The target was a metazoan homolog of the translationally controlled tumor protein. Its binding site was a helical surface where lysines and glutamines lay among hydrophobic side chains. The binder was a nanobody (VHH) of 115 residues.

Target sequence: MKIYKDLLTGDEMFTDSYPMKLVDDCIYEVTGKHVTRKVGDIVLAGANPSAEEADEGTEDAAESGVDIVLNQRLSEIGFLQDKKQFQGWLKDYMKLLSKKLEEQSPDKVADFKKRIQPAVVKLMQRHGDFQFFTGESMNAAEGMVAMCEYRNIGGVDTPIMSFFKDGLIEEKV

Starting nanobody sequence: QLQLVESGGGLVQAGGSMRLSCAASRYQFLYSMGWHRQAPGKQRELVAKIFLELTYYADSVKGRFTISRDNTKNTVYLQMNSLKVEDTAVYYCAAIDILSGETYWGQGTQVTVSS

Predicted structure:
Amino acid sequence: MKIYKDLLTGDEMFTDSYPMKLVDDCIYEVTGKHVTRKVGDIVLAGANPSAEEADEGTEDAAESGVDIVLNQRLSEIGFLQDKKQFQGWLKDYMKLLSKKLEEQSPDKVADFKKRIQPAVVKLMQRHGDFQFFTGESMNAAEGMVAMCEYRNIGGVDTPIMSFFKDGLIEEKV
Amino acid sequence: QLQLVESGGGLVQAGGSMRLSCAASRYQFLYSMGWHRQAPGKQRELVAKIFLELTYYADSVKGRFTISRDNTKNTVYLQMNSLKVEDTAVYYCAAIDILSGETYWGQGTQVTVSS
Repeated sequence: MKIYKDLLTGDEMFTDSYPMKLVDDCIYEVTGKHVTRKVGDIVLAGANPSAEEADEGTEDAAESGVDIVLNQRLSEIGFLQDKKQFQGWLKDYMKLLSKKLEEQSPDKVADFKKRIQPAVVKLMQRHGDFQFFTGESMNAAEGMVAMCEYRNIGGVDTPIMSFFKDGLIEEKV
Repeated sequence: QLQLVESGGGLVQAGGSMRLSCAASRYQFLYSMGWHRQAPGKQRELVAKIFLELTYYADSVKGRFTISRDNTKNTVYLQMNSLKVEDTAVYYCAAIDILSGETYWGQGTQVTVSS
């Protein structure tokens, strides 16, 4: 299994367990689905093990949402719905990512610049269609923001989450 | 390789208006475009810049100057209103690649504000 982590924050963003494709050699489009599932059967590592929380007859709370968001503990960000706020985030993120790539792989920066420009143009055109999510650390100031839109696939409104390929590292587990 | 050509400078009376233009030889989506100025004996200073829809203005020009761009013409404008003698300077167009930090400069255009 491959885990795709944010290069800048280390947050786990998604895994290869989801259907995914690479668009424009820049954007992973990861296919999710809406789920409703039971919460509360989870025994937290910090919980008292002798409290027998695995047998919780009062844990009937449910959660619903995009499975990627729930499984990866992503958090929705409302302020990026404002187009100018999104543009400010994008400017800062592109600077941070470019700096990181220059430090690690300076010979790849020219290729990154060539590929990323048309990809960003397309994202900006669709800004109004997106909901935005941070990784678990909730660090939008220094990390990637996932973009979720809905597409009709086979008659089903399907959540598609977009991630910047060059902002991810792969970890095989 | 990217070339920037300024136009629109000249002589204007204090309180008047002037518009500078900067034509770029090609469009670059991830460039911050802007204007700097250099008065005699002074260091070059940032006046205004634009990235996508985001604008910045130096405090000395806020409310008087407006930066804009026309992506179909690869042109950036500086509308200068309520001009003061202290706005007299050579105005330079700049383009900054936000990914690399590399800066491209125009030749400059003289703006002279007389009292």

Residues were numbered sequentially along each chain, not by an antibody scheme. Whether a mutation raised or lowered binding was a computed prediction, as was every structure, and none was checked by experiment. Each mutant was made from and compared with the template, meaning the best design up to that point, initially the starting nanobody.

## Mutant 1: L54I

L54I changed a leucine in the nanobody's CDR2 that rested against target K84 and Q87. The mutant scored below the template and was set aside.

It could not be placed on the target with confidence, so no new contacts could be read. Isoleucine has the same size as leucine but branches next to the backbone, which may have disturbed the loop or its fit against the helix.

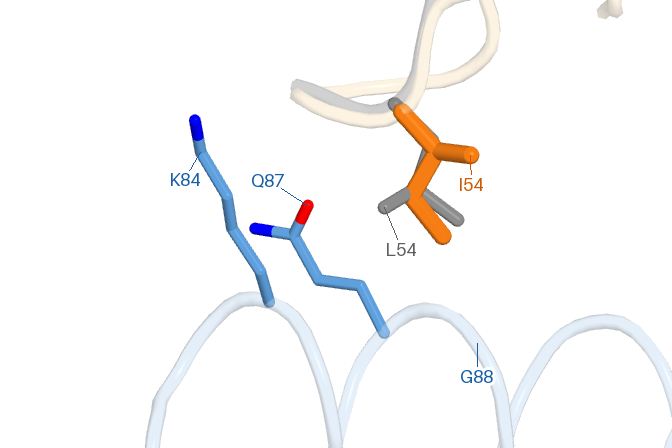
L54I laid onto the template's pose near target K84, Q87 and G88, with the old side chain gray, the new one orange and target residues blue. Throughout, dashed lines are the polar contacts of just the one model drawn; a bond that most other predictions lack is treated as absent in the text.

## Mutant 2: L52Y

Nearby in CDR2, L52 lay against target Q87, and L52Y replaced it with a ring bearing a hydroxyl. Predicted binding was reduced, and the template kept its leucine.

No reliable complex emerged. Tyrosine is larger, stiffer and more polar than leucine, and any of these properties could have been hard to accommodate.

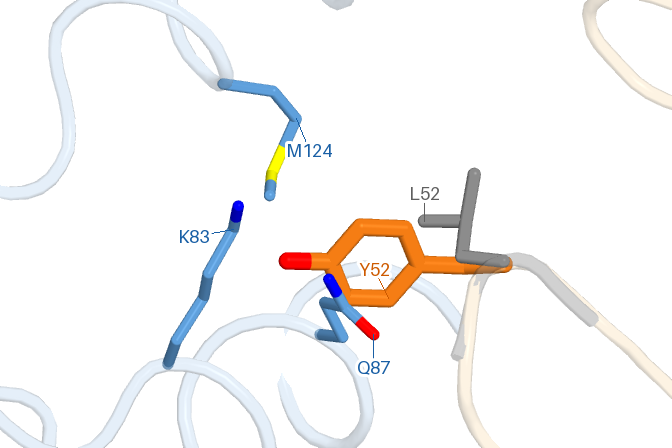
L52Y laid onto the template's pose, with target K83, Q87 and M124.

## Mutant 3: L54V

L54V shortened the CDR2 side chain that contacted target K84 and Q87. This mutant was inferior by the score and was dropped.

Its position on the target was uncertain. Valine and isoleucine both branch at the beta carbon, so the two results suggested that hydrophobicity alone was not enough here. Leucine's branch, one carbon farther out, probably suited the site better.

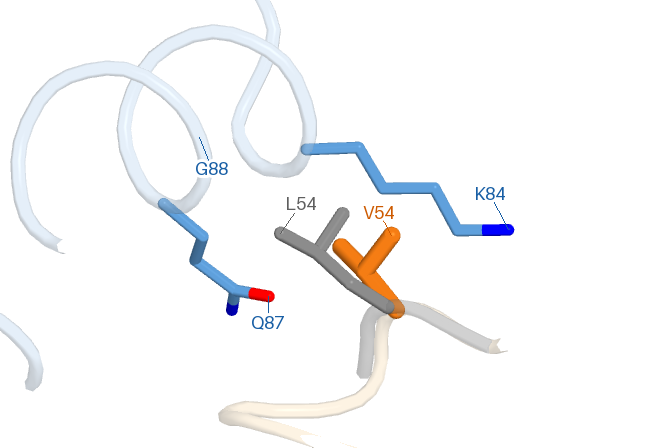
L54V superimposed on the template's pose beside target K84, Q87 and G88.

## Mutant 4: L30T

In CDR1, L30 leaned on target Q117. L30T made it smaller and more polar. Predicted binding was essentially unchanged, and the template was retained.

The nanobody adopted a different pose, in which T30 only grazed target V121. The similar score therefore described another arrangement and did not show that threonine could do leucine's job in the original one.

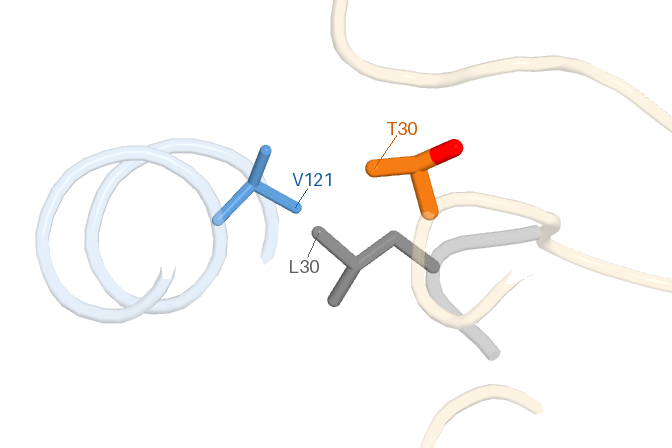
L30T near target V121, with the template laid onto the mutant's pose.

## Mutant 5: L30F

L30F enlarged the same CDR1 residue, putting an aromatic ring where leucine had met target Q117. The mutation was computed to be unfavorable and was not kept.

The modelled complex was too uncertain for contacts to be assigned. Since a smaller residue had been tolerated, albeit in another pose, the bulk of the ring was a plausible cause.

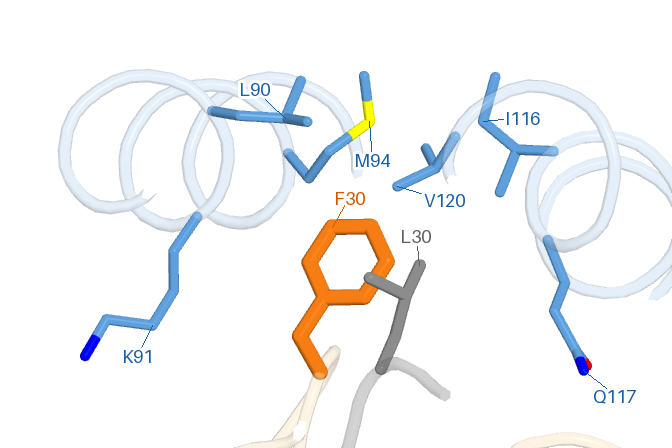
L30F with target L90, K91, M94, I116, Q117 and V120.

## Mutant 6: E53N

E53N replaced a CDR2 glutamate with a shorter, neutral amide. E53 had lain against target K83 and Q87, forming a salt bridge with the first and a backbone hydrogen bond with the second. Predicted affinity was lower, so E53 stayed.

The mutant had no dependable pose. Removing a negative charge beside target K83 and K84 probably cost electrostatic attraction, although this mutant alone could not separate charge from length.

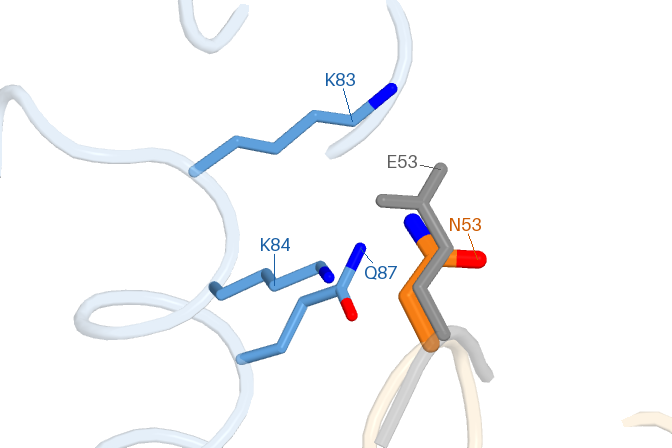
E53N laid onto the template's pose, with target K83, K84 and Q87.

## Mutant 7: L52M

L52M exchanged the CDR2 leucine touching target Q87 for an unbranched methionine. The mutant scored far above the template and took its place.

M52 kept the contact with target Q87 and also reached target M124. The longer, flexible chain seemed able to extend to this hydrophobic residue without upsetting the loop, something the rigid tyrosine may have been unable to do.

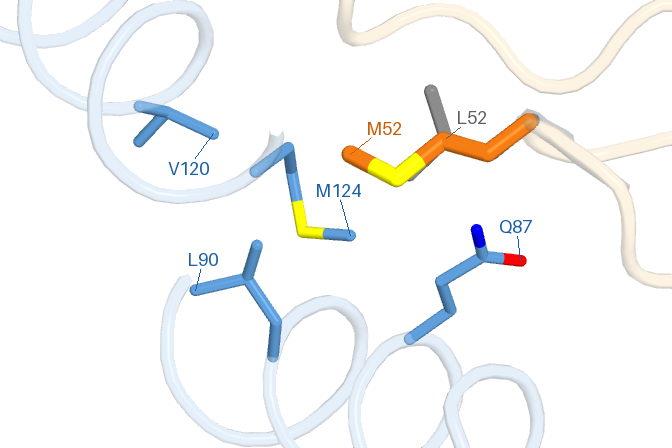
L52M with target Q87, L90, V120 and M124.

## Mutant 8: I98Y

On the template now carrying M52, I98Y altered a CDR3 isoleucine that sat against target K91 and K95. Predicted binding was greatly reduced, and the mutation was discarded.

No trustworthy placement was obtained. The carbon chains of lysines offer a nonpolar surface to a compact residue like isoleucine, and tyrosine may have been too bulky to use it.

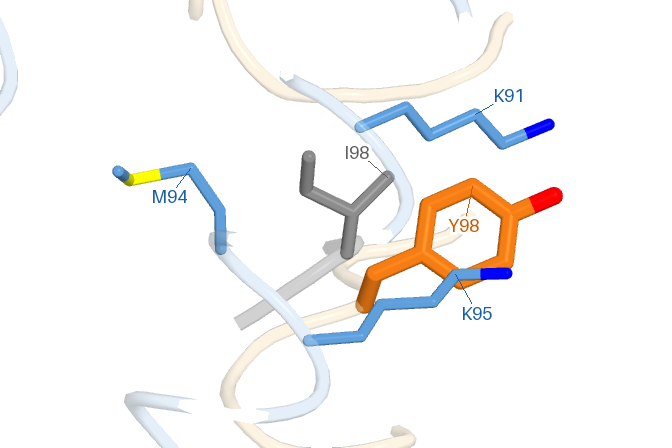
I98Y superimposed on the template's pose, with target K91, M94 and K95.

## Mutant 9: L99Y

L99Y changed the next CDR3 residue, a leucine that contacted target M94, S98 and K113 and made a backbone hydrogen bond to that serine. The mutant was far inferior by the score, and L99 remained.

Its binding geometry was unresolved. Either the ring was too large or its hydroxyl entered a nonpolar space without a hydrogen-bond partner, as far as could be inferred from this mutant alone.

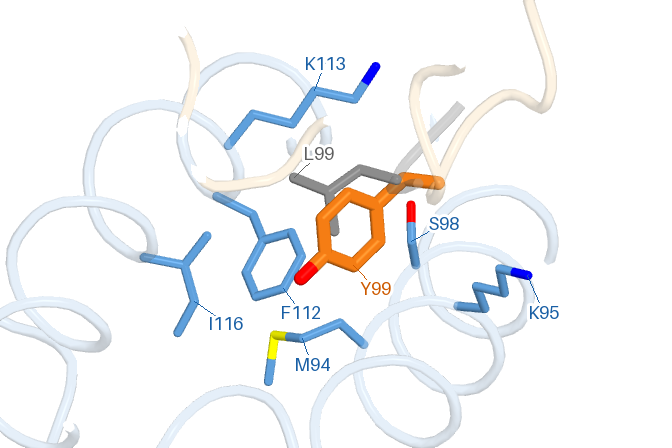
L99Y laid onto the template's pose among target M94, K95, S98, F112, K113 and I116.

## Mutant 10: E53Y

E53Y put a neutral aromatic residue in place of the CDR2 glutamate that paired with target K83 and contacted target Q87. It was computed to be strongly unfavorable and was not carried forward.

The model gave no convincing arrangement of the two proteins. Like asparagine, tyrosine removed the negative charge, and its bulk may have added a further penalty.

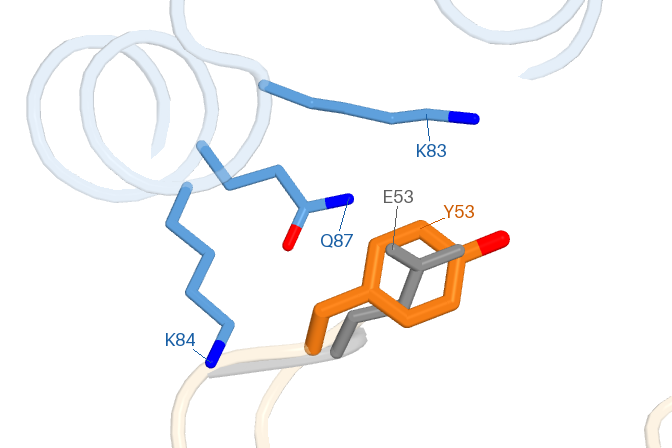
E53Y with target K83, K84 and Q87.

## Mutant 11: E53D

E53D kept the charge but removed one methylene from the CDR2 residue that bridged to target K83 and lay against target Q87. The mutant scored about level with the template, which kept E53.

D53 lost the contact and salt bridge with target K83 and touched target K84 instead. It retained its packing and backbone hydrogen bond with target Q87 and gained another hydrogen bond there. Set beside asparagine, which is similar in size, aspartate suggested that negative charge mattered more than one particular salt bridge.

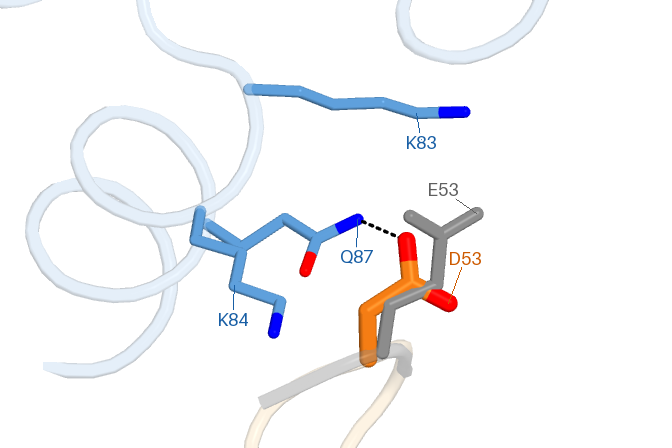
E53D with target K83, K84 and Q87.

## Mutant 12: L99F

L99F placed a plain aromatic ring where the CDR3 leucine met target M94, S98 and K113. Predicted affinity was about the same, and the mutation was not adopted.

F99 kept those neighbors and extended to target F112 and I116. However, the backbone hydrogen bond to target S98 disappeared, as did the contact between binder I98 and target K95, so gains and losses may have cancelled. Because a ring could fit, the hydroxyl became the likelier explanation for the L99Y result.

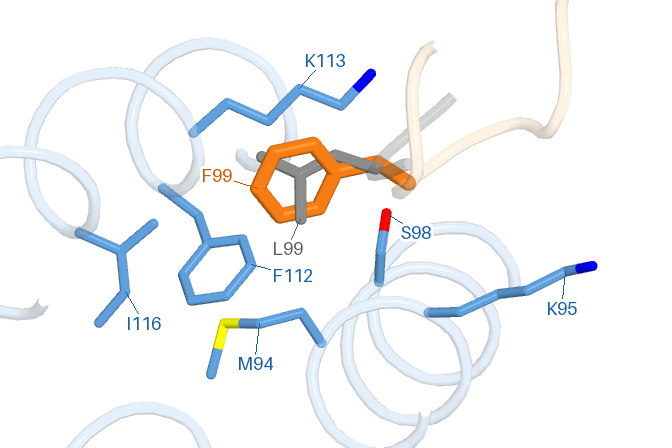
L99F among target M94, K95, S98, F112, K113 and I116.

## Mutant 13: I96E

I96E introduced a negative charge at a CDR3 position where isoleucine had no consistent contact with the target. The mutant was far superior by the score and became the template, now carrying M52 and E96.

E96 only brushed target K95, so direct contacts did not explain the size of the change. Longer-range attraction to the lysine-rich site was a plausible reason, as was an effect on the shape of CDR3.

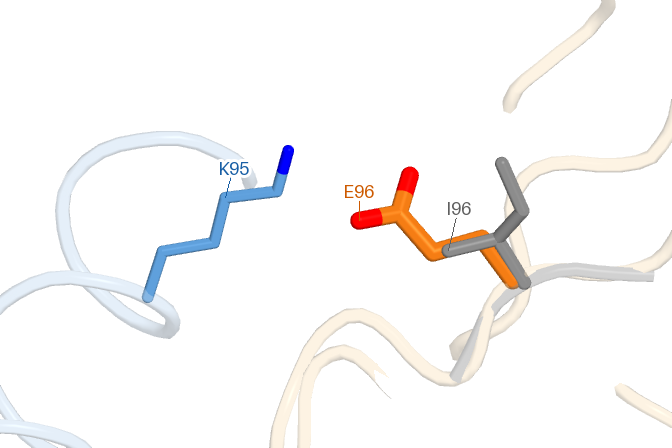
I96E with target K95.

## Mutant 14: F29I

F29I substituted a smaller, branched residue for a CDR1 phenylalanine that, in the current template, covered target Q117, V120, V121 and M124. Predicted binding was improved, and I29 joined M52 and E96 in the template.

I29 touched only target V120 and V121, but other contacts shifted. Binder L30 gained target M94 and V120, and binder E53 gained target K84, while binder L54 lost a backbone hydrogen bond it had been making to target Q87. Removing the ring probably let the neighboring leucine settle onto the hydrophobic surface.

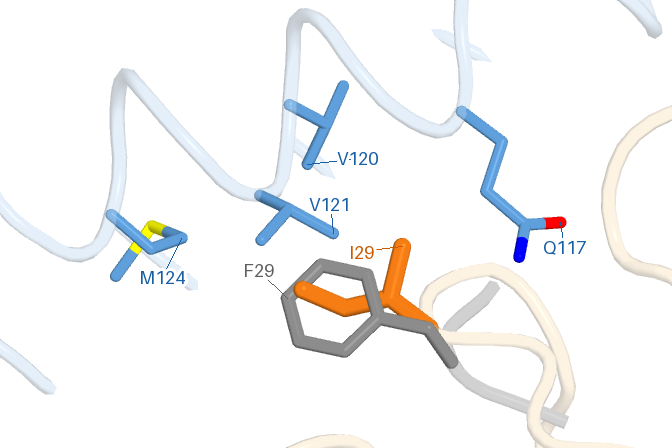
F29I with target Q117, V120, V121 and M124.

## Mutant 15: M52F

M52F replaced the CDR2 methionine spanning target Q87 and M124 with phenylalanine. The mutant scored below the template, so M52 was kept.

F52 held both contacts and added target V120. Target Q87 also gained packing from binder F51 and hydrogen bonds with binder E53 and L54, the latter involving the backbone. In exchange, binder I29 lost target V120, binder L30 lost target M94, and binder E53 lost target K84. The ring appeared to compete with CDR1 for the same surface, undoing much of the rearrangement seen with F29I.

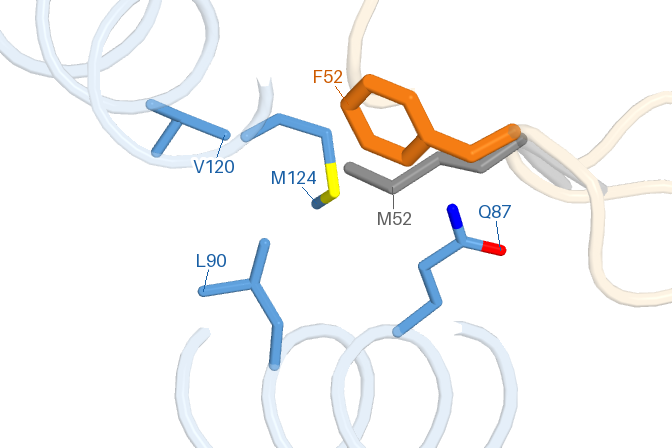
M52F with target Q87, L90, V120 and M124.

## Mutant 16: E102R

E102R reversed the charge of a CDR3 residue that made no lasting contact with the target. Predicted binding was effectively unchanged, and the template kept E102.

R102 did not engage the target either. Its indifference, compared with the results at binder positions 53 and 96, suggested that charge counted mainly when it lay close to the target's lysines.

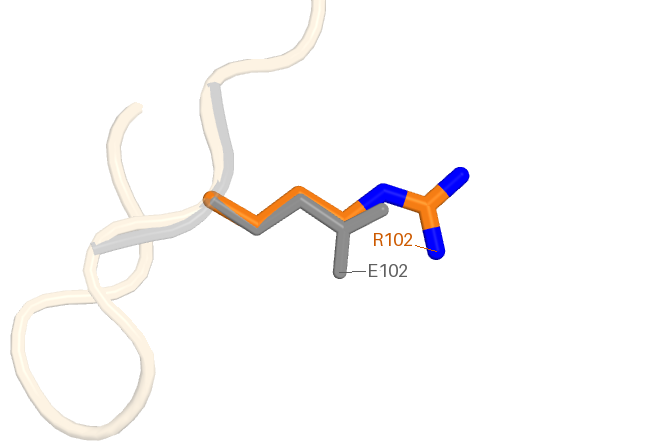
E102R, with no target residue near enough to be drawn.

## The resulting design

The best design overall was mutant 14, which carried F29I, L52M and I96E. It scored far above the starting nanobody, and its interface was predicted with confidence.

Final nanobody sequence: QLQLVESGGGLVQAGGSMRLSCAASRYQILYSMGWHRQAPGKQRELVAKIFMELTYYADSVKGRFTISRDNTKNTVYLQMNSLKVEDTAVYYCAAEDILSGETYWGQGTQVTVSS

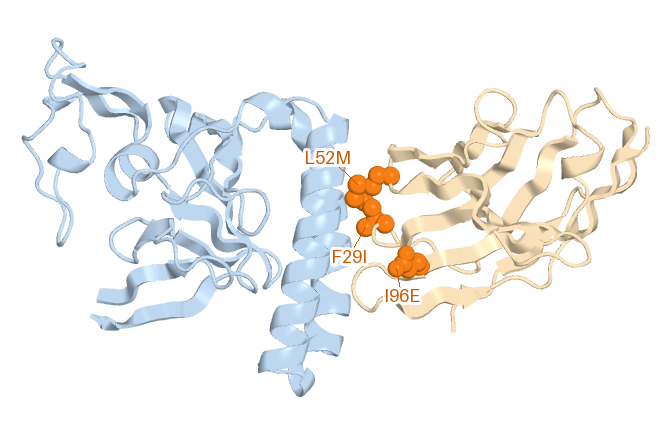
The whole final complex, with the target pale blue, the nanobody pale orange and the side chains changed by F29I, L52M and I96E as orange spheres.

## What the predictions favored

On the target's hydrophobic patch, the predictions favored aliphatic side chains that left room for one another. Binder I29 covered target V120 and V121, binder L30 met target M94 and V120, and the flexible binder M52 stretched from target Q87 to M124. Binder position 99, against target M94, S98 and K113, accepted nonpolar leucine or phenylalanine. Binder F51, L54 and I98 rested against the target's lysines, with leucine preferred at 54 and isoleucine over tyrosine at 98.

Near those lysines, the predictions also favored acidic residues: glutamate or aspartate at binder position 53, and glutamate at 96. Binder D97 formed a salt bridge with target K113, and binder Q28 made a hydrogen bond to target Q117. Neither was varied, nor was binder K49, which remained close to the like charge of target K91.

The changes to avoid, by these predictions, were loss of the negative charge at binder position 53, beta-branched residues at 54, phenylalanine at 30, aromatic rings at 52, and tyrosine at 98 or 99. A side chain that touched more of the target did not necessarily score higher, and its effect on its neighbors seemed to matter as much as its own contacts.